User: The target is a PilZ domain-containing protein from Pseudoduganella: MPEPISDQRRAHVRRLLKVEASLSDNASPHVWRAQLIDIARMGVGFVTSEVLPEEGHFVLDFRFPDSDIHDKVEIVIVYRRAIGTEGRYHYGARIHAMTQDCVDRIVEYVTRAEPHNGQLR

The starting binder is a nanobody: QVQLQESGGGLVQAGGSLRLSCAASGSISRLSSMTWYRQAPGKQREWVATMAFGYPPSYASSVEGRFTLSRDNAKNTVYLQMNSLKPEDTAVYYCNLWLNLKSYWGQGTQVTVSS

This is the structural model for those sequences.
């Protein structure tokens, strides 16, 4: 059976991506550490215990699993939620700029189907 | 290699309007973004708004609904329309272009909002 495809959801398909990442502000040499948890063509989710603003513009630097390529994307934080009791936060961010090669790697990553044991039809 | 020039700042009374311009000397690709920051005396620089191709503009909550980004691609220029200005909007406004993994800054333009 073909994969379900919504009219406008292709560009927003999200996939888990658990990798270390760093964030930097274009205006400052400060670097924050984070872990990605998911990625889509137009956005990322990540967690960190470091203090970030609830909104802001950052450069995110990460590598896909088994890659030696550092992908750098500009993001704007649009969501923050505390998790647990010890200053950890889950962030949602929109991707605003990246190289075409990075676009291609993200799209390739998120458009591969989730692994399934056998096909249902 | 890319130069940015801000303009349009000035003195205005609270409730007034100004339009800032950020003109780039080189071509701006569809993968670049242009961002406004501002810095008030004694404060850290803060993000104001970001324009990128293929995406609606994003705004800081303190300016959303009052500030509007637009772009003239023929002139390689991004505009920041600032309406309903408040004294707390007083700052030097900087534009920033991120292109090909490099960050370019303008020199800044002063906006002063008197109460």
């Amino acid at each position: 059976m073909p994969e379900p495809i919504s009219d406008q959801r292709r560009a927003h398909v999200r996939r888990l991506l658990k990798v270390e990442a760093s964030l930097s502000d274009n205006a400052s040499p400060h670097v924050w550490r984070a872990q990605l948890i998911d990625i889509a063509r137009m956005g990322v989710g990540f967690v960190t215990s470091e203090v970030l603003p609830e909104e802001g513009h950052f450069v995110l630097d990460f590598r896909f699993p088994d890659s030696d390529i550092h992908d750098k994307v500009e993001i704007v934080i649009v969501y923050r939620r505390a998790i647990g009791t010890e200053g950890r936060y889950h962030y949602g961010a929109r991707i605003h700029a990246m190289t075409q090669d990075c676009v291609d790697r993200i799209v390739e990553y998120v458009t591969r189907a989730e692994p399934h044991n056998g096909q249902l039809r | 290699q890319v130069q940015l020039q801000e303009s349009g700042g000035g003195l205005v009374q609270a409730g007034g309007s100004l339009r800032l311009s950020c003109a780039a000397s080189g071509s701006i690709s569809r993968l670049s973004s242009m961002t406004w920051y501002r810095q008030a005396p004694g404060k850290q620089r803060e993000w104001v708004a970001t324009m990128a191709f293929g995406y609606p503009p994003s705004y800081a909550s303190s300016v959303e609904g009052r500030f509007t980004l637009s772009r003239d691609n023929a002139k390689n220029t991004v505009y920041l329309q600032m309406n309903s200005l408040k004294p707390e909007d007083t700052a030097v406004y900087y534009c920033n272009l991120w292109l090909n993994l490099k960050s370019y800054w303008g020199q800044g333009t002063q906006v002063t909002v008197s109460s």

Where do they meet?

Model: Mainly on the target's strands, around H57, E74, V76 and H96, and on its loop at N26. Numbering is sequential along each chain, with no antibody scheme. All structures and binding outcomes here are computed, not measured.

User: The first trial makes L31→I and S103→R in the binder. L31 grazes target A97 and Q100, and S103 grazes target N26. Is the variant predicted to bind less well than the start?

Model: Yes, far less well. No reliable complex emerges, so contacts cannot explain why. The start remains the current lead.

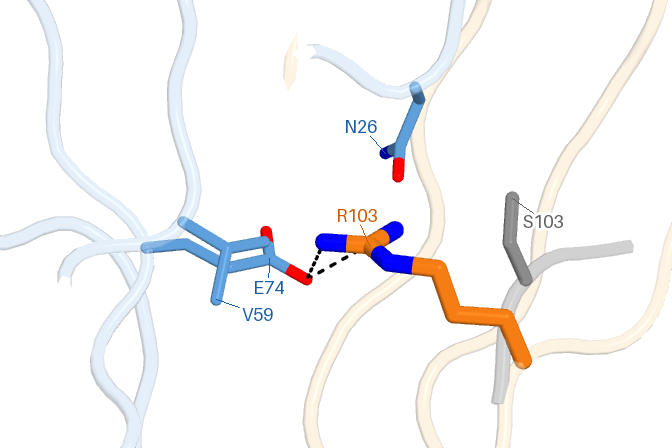
S103→R near target N26, V59 and E74, with the old side chain gray, the new one orange and target residues blue. Dashes in these pictures mark polar contacts in a single prediction; the discussion ignores those that don't recur across predictions.

User: Binder L101 lightly touches target K72 and T99. If I introduce L101→E and S103→E, does predicted binding go down?

Model: Yes, it drops sharply, leaving no dependable pose. Having target K72 nearby is apparently not enough to make this acidic pair suitable.

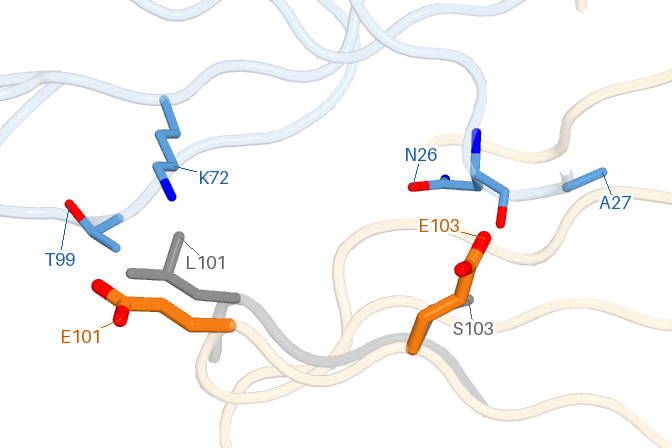
L101→E and S103→E overlaid on the earlier pose, near target N26, K72 and T99.

User: Binder A52 rests against target H96, while P56 skims target R94 and H96. With A52→Y, P56→I and L101→I, is modelled binding stronger or weaker?

Model: Much weaker, with no settled placement. Tyrosine may crowd target H96, though any of the three could be responsible.

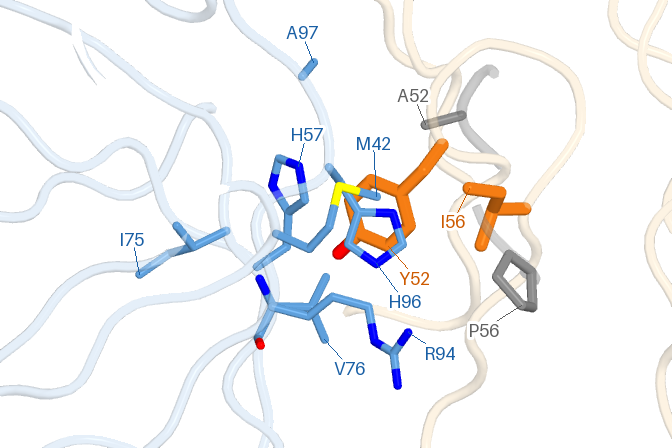
A52→Y and P56→I overlaid on the earlier pose, near target R94 and H96.

User: Is P56→I with S103→T, beside target N26, expected to bind less well than the current lead?

Model: Yes, far less well, and its pose is uncertain. Proline's rigidity may support CDR2, but neither trial removing it isolates that change.

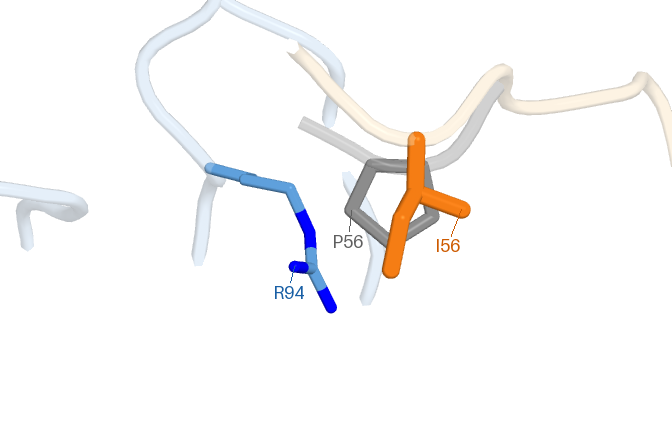
P56→I overlaid on the earlier pose, beside target R94.

User: Binder S33 hydrogen-bonds to target E74, and Y55 lies against target M42 and H96. Do S33→L and Y55→D lower predicted binding?

Model: Yes, steeply, and no convincing complex forms. Leucine cannot replace serine's hydrogen bond, and aspartate offers little nonpolar surface, so either could hurt.

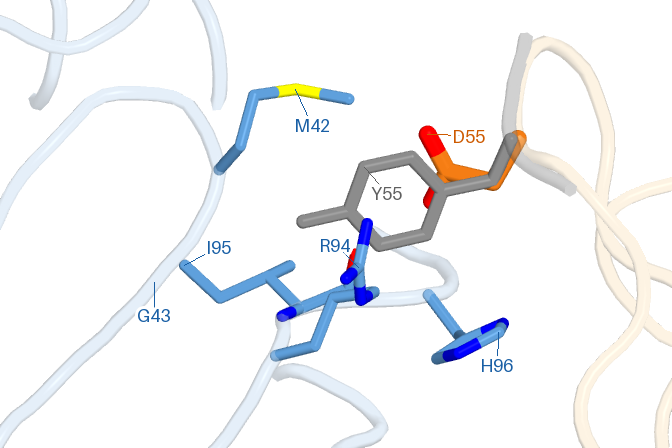
Y55→D overlaid on the earlier pose, near target M42, R94 and H96.

User: Binder R30 has no stable target contact. Pair R30→F with Y55→K: stronger or weaker in the prediction?

Model: Far weaker, without a trustworthy pose. Lysine near target R94 may be unfavorable, but the contribution of R30→F is unknown.

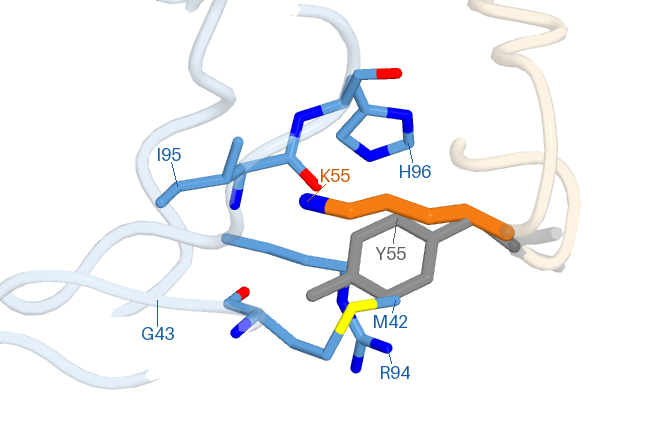
Y55→K overlaid on the earlier pose, near target M42, R94 and H96.

User: Is Y55→V with L101→W, beside target K72, predicted to bind less well?

Model: No, it binds better in the model and becomes the current lead. V55 keeps the contact with target H96 but not M42, and W101 leans on target K72. Binder W47 gains packing with target E55 and W98 a hydrogen bond to target E74, while Y37 loses its bond to target H57. A compact nonpolar residue may suffice at 55, though the two effects are inseparable.

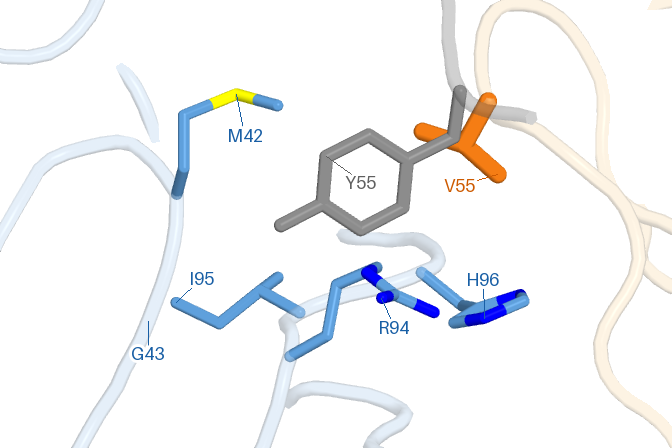
Y55→V near target M42, R94 and H96.

User: Binder A52 contacts target H96, and Y59 brushes target E55. If I add A52→S and Y59→F, does computed binding go down?

Model: No, it goes up, and both carry forward. S52 hydrogen-bonds to the backbone and side chain of target H96, while F59 stays marginal. Binder L31 and V55 gain packing with target Q100 and R94 respectively. Binder Y37 regains its bond, and W98 loses its own. Serine's small hydroxyl is the likelier contributor.

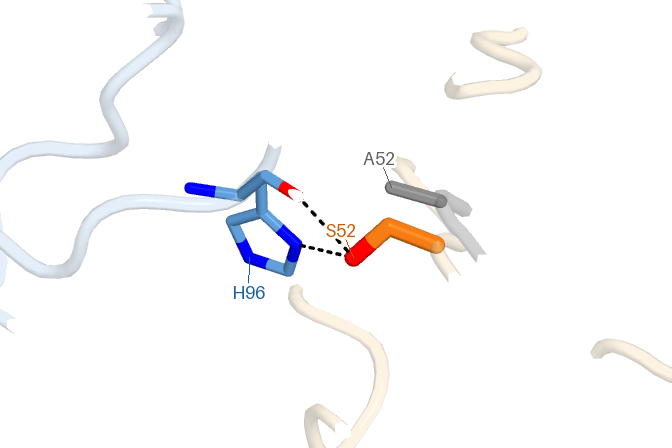
A52→S beside target H96.

User: Binder S33 bonds to target E74, and W101 covers target K72 and T99. Is predicted binding stronger or weaker with S33→E and W101→L?

Model: Much weaker, with no reliable pose. The start accommodates L101, so suspicion falls on repulsion between binder E33 and target E74.

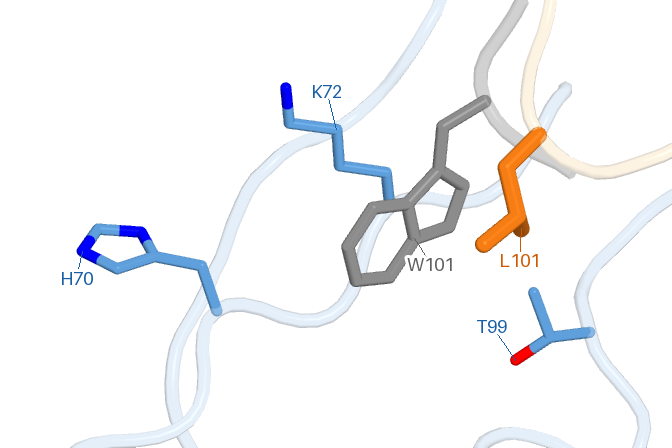
W101→L overlaid on the earlier pose, near target H70, K72 and T99.

User: S52→L replaces the serine bonded to target H96, and N96→Y replaces a binder residue grazing target N26. Is this expected to bind less well?

Model: Yes, far less well, with no clear placement. Both bulky replacements at 52 fare badly, suggesting limited room, although each comes with other changes.

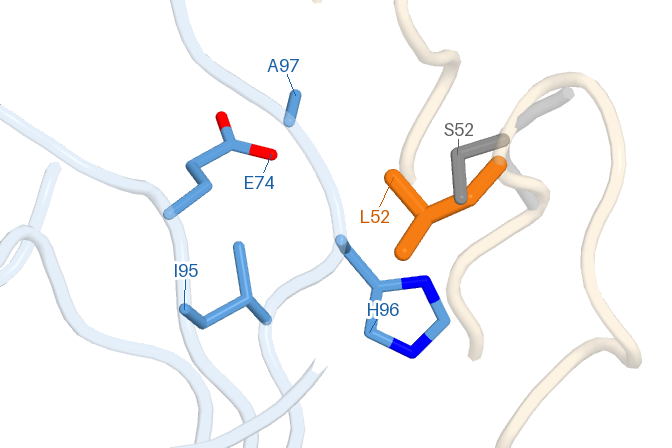
S52→L overlaid on the earlier pose, near target E74, H96 and A97.

User: Binder S32 skims target A97, while S58 touches target V76 and hydrogen-bonds to target R94 and H96. Do S32→T and S58→R reduce modelled binding?

Model: Yes, greatly, and the pose is uncertain. Arginine may be too long here, or be repelled by target R94.

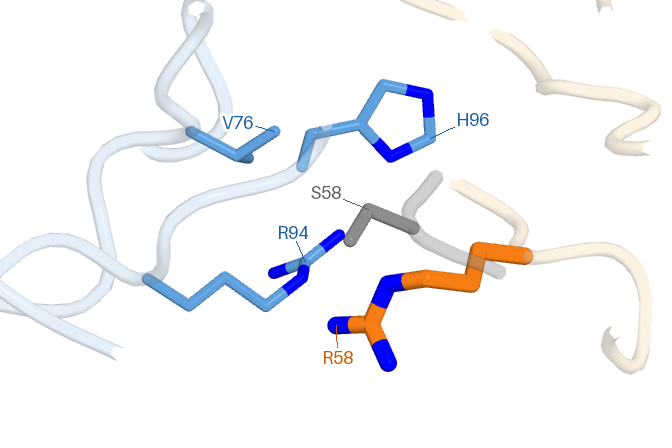
S58→R near target V76, R94 and H96.

User: Binder W98 lies across target K72, E74, A97 and M98, while S103 hardly reaches target N26. With W98→F and S103→N, is predicted binding stronger or weaker?

Model: Stronger, making this the current lead. F98 settles against target V59 and E74, and N103 hydrogen-bonds to target N26. Binder L31 picks up target T99, while Y37 again loses its bond to target H57. The smaller ring may fit better, the amide may reach farther than serine, or both.

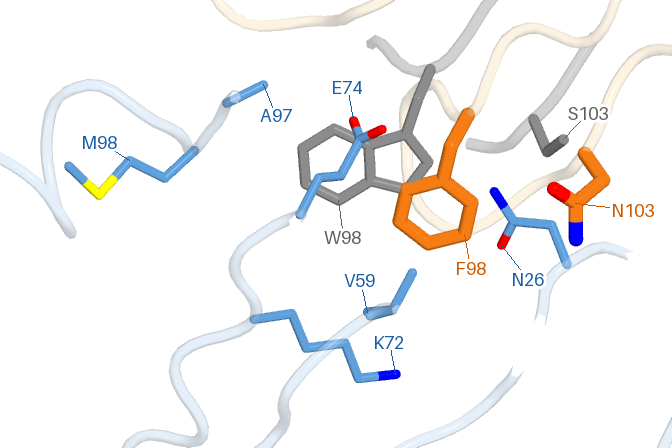
W98→F and S103→N near target N26, V59, E74 and A97.

User: Binder G54 has no steady partner, S58 bonds to target R94 and H96, and W101 rests on target K72. Is a variant with G54→L, S58→A and W101→A predicted to bind less well?

Model: No, far better, and all three carry forward. L54 reaches target M42, A58 keeps target V76, and A101 makes only glancing contact. Binder L31 gains target V103, while T35 and Y37 hydrogen-bond to target E74 and N26 respectively. Some packing with target A27 and T99 disappears. The new nonpolar contact at M42 plausibly helps, and neither the hydroxyl at 58 nor the ring at 101 seems essential in this combination.

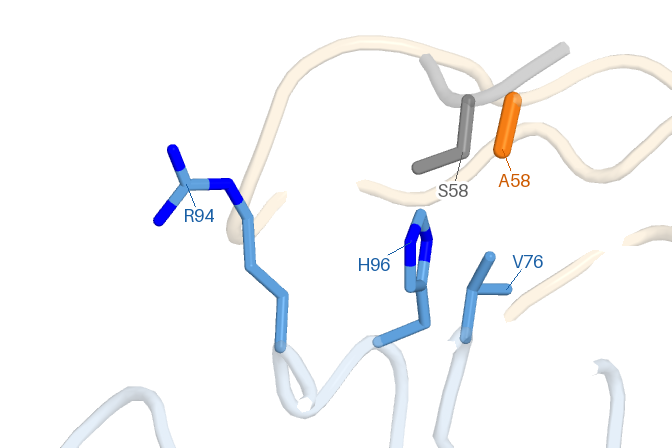
S58→A near target V76, R94 and H96.

User: Binder T50 hydrogen-bonds to target H57 and touches target H96, while F98 meets target V59, E74 and A97. If I introduce T50→A and F98→L, does computed binding fall?

Model: Yes, sharply. A50 keeps target H96 but cannot bond to H57, and L98 keeps target V59 and E74 but loses A97. Binder L31 also loses its hold on target M98, Q100 and V103. These losses seem to outweigh new packing by binder R45 and L54.

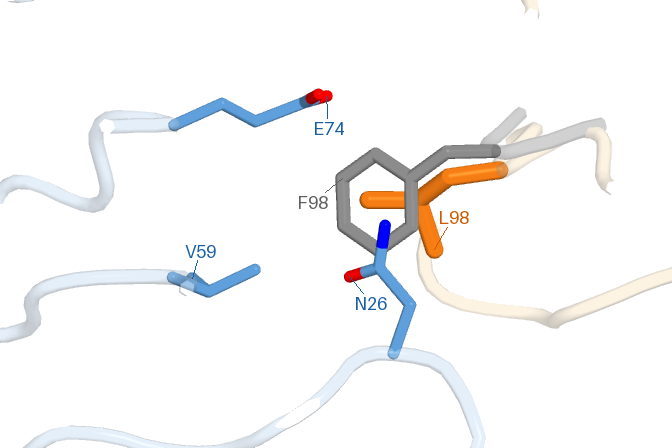
F98→L near target N26, V59 and E74, with the old binder overlaid on the new pose.

User: Binder V55 sits against target R94 and H96, and A101 brushes target K72 and T99. Are V55→G and A101→R expected to make binding stronger or weaker?

Model: Far weaker, with no dependable complex. Glycine removes side-chain packing and may loosen the loop, while arginine could repel target K72.

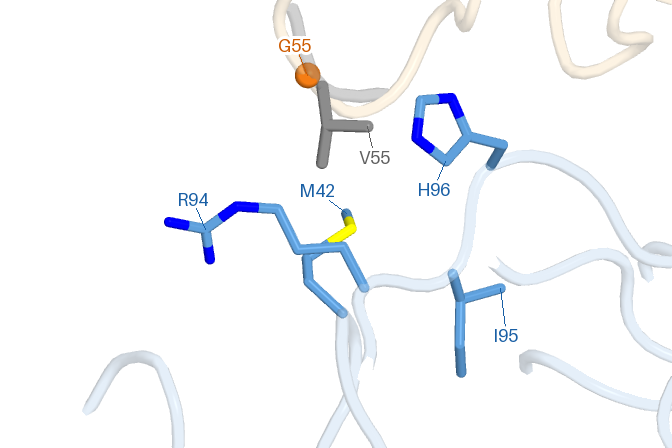
V55→G overlaid on the earlier pose, near target M42, R94 and H96.

User: Binder L31 nestles against target Q100 and V103 and shares a backbone hydrogen bond with target M98. S32 grazes target H96 and A97, and N103 bonds to target N26. With L31→K, S32→I and N103→H, is the design predicted to bind less well?

Model: Yes, far less well. K31 trades leucine's contacts for a hydrogen bond to target Q100, I32 finds no steady partner, and H103 still bonds to target N26. Binder R45 and T50 lose hydrogen bonds, despite added framework packing. Losing leucine's nonpolar fit against the helix is a plausible cause, though not an isolated one.

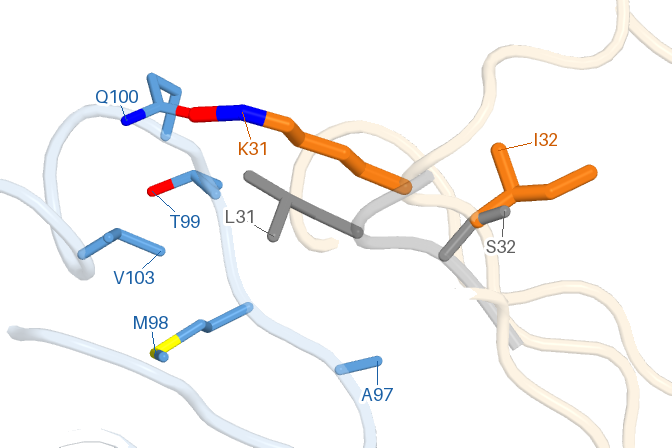
L31→K and S32→I near target A97, M98, Q100 and V103.

User: Which design is best overall?

Model: The one from the thirteenth trial, predicted to bind far better than the start: QVQLQESGGGLVQAGGSLRLSCAASGSISRLSSMTWYRQAPGKQREWVATMSFLVPPAFASSVEGRFTLSRDNAKNTVYLQMNSLKPEDTAVYYCNLFLNAKNYWGQGTQVTVSS

It carries A52→S, G54→L, Y55→V, S58→A, Y59→F, W98→F, L101→A and S103→N.

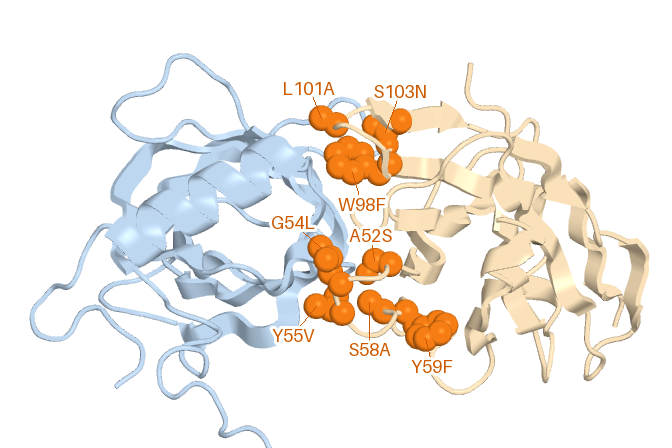
The final complex, with the target pale blue, the binder pale orange and side chains that differ from the start as orange spheres.

User: What does this target want from a binder?

Model: The predictions favor nonpolar side chains at several binder positions: leucine at 31 against target Q100 and V103, leucine at 54 against M42, valine at 55 against R94 and H96, alanine at 58 against V76, and phenylalanine at 98 against V59, E74 and A97. The binder's framework adds W47 over target H57 and V76, and Y37, R45 and W105 around target N26.

They also favor compact, neutral hydrogen-bonding groups: binder S33 and T35 for target E74, T50 for H57, S52 for H96, and N103 for N26.

They argue against bulk at binder position 52, replacing P56, and new charges at 31, 33, 55, 58, 101 or 103. Every trial combines changes, so each of these preferences remains an inference.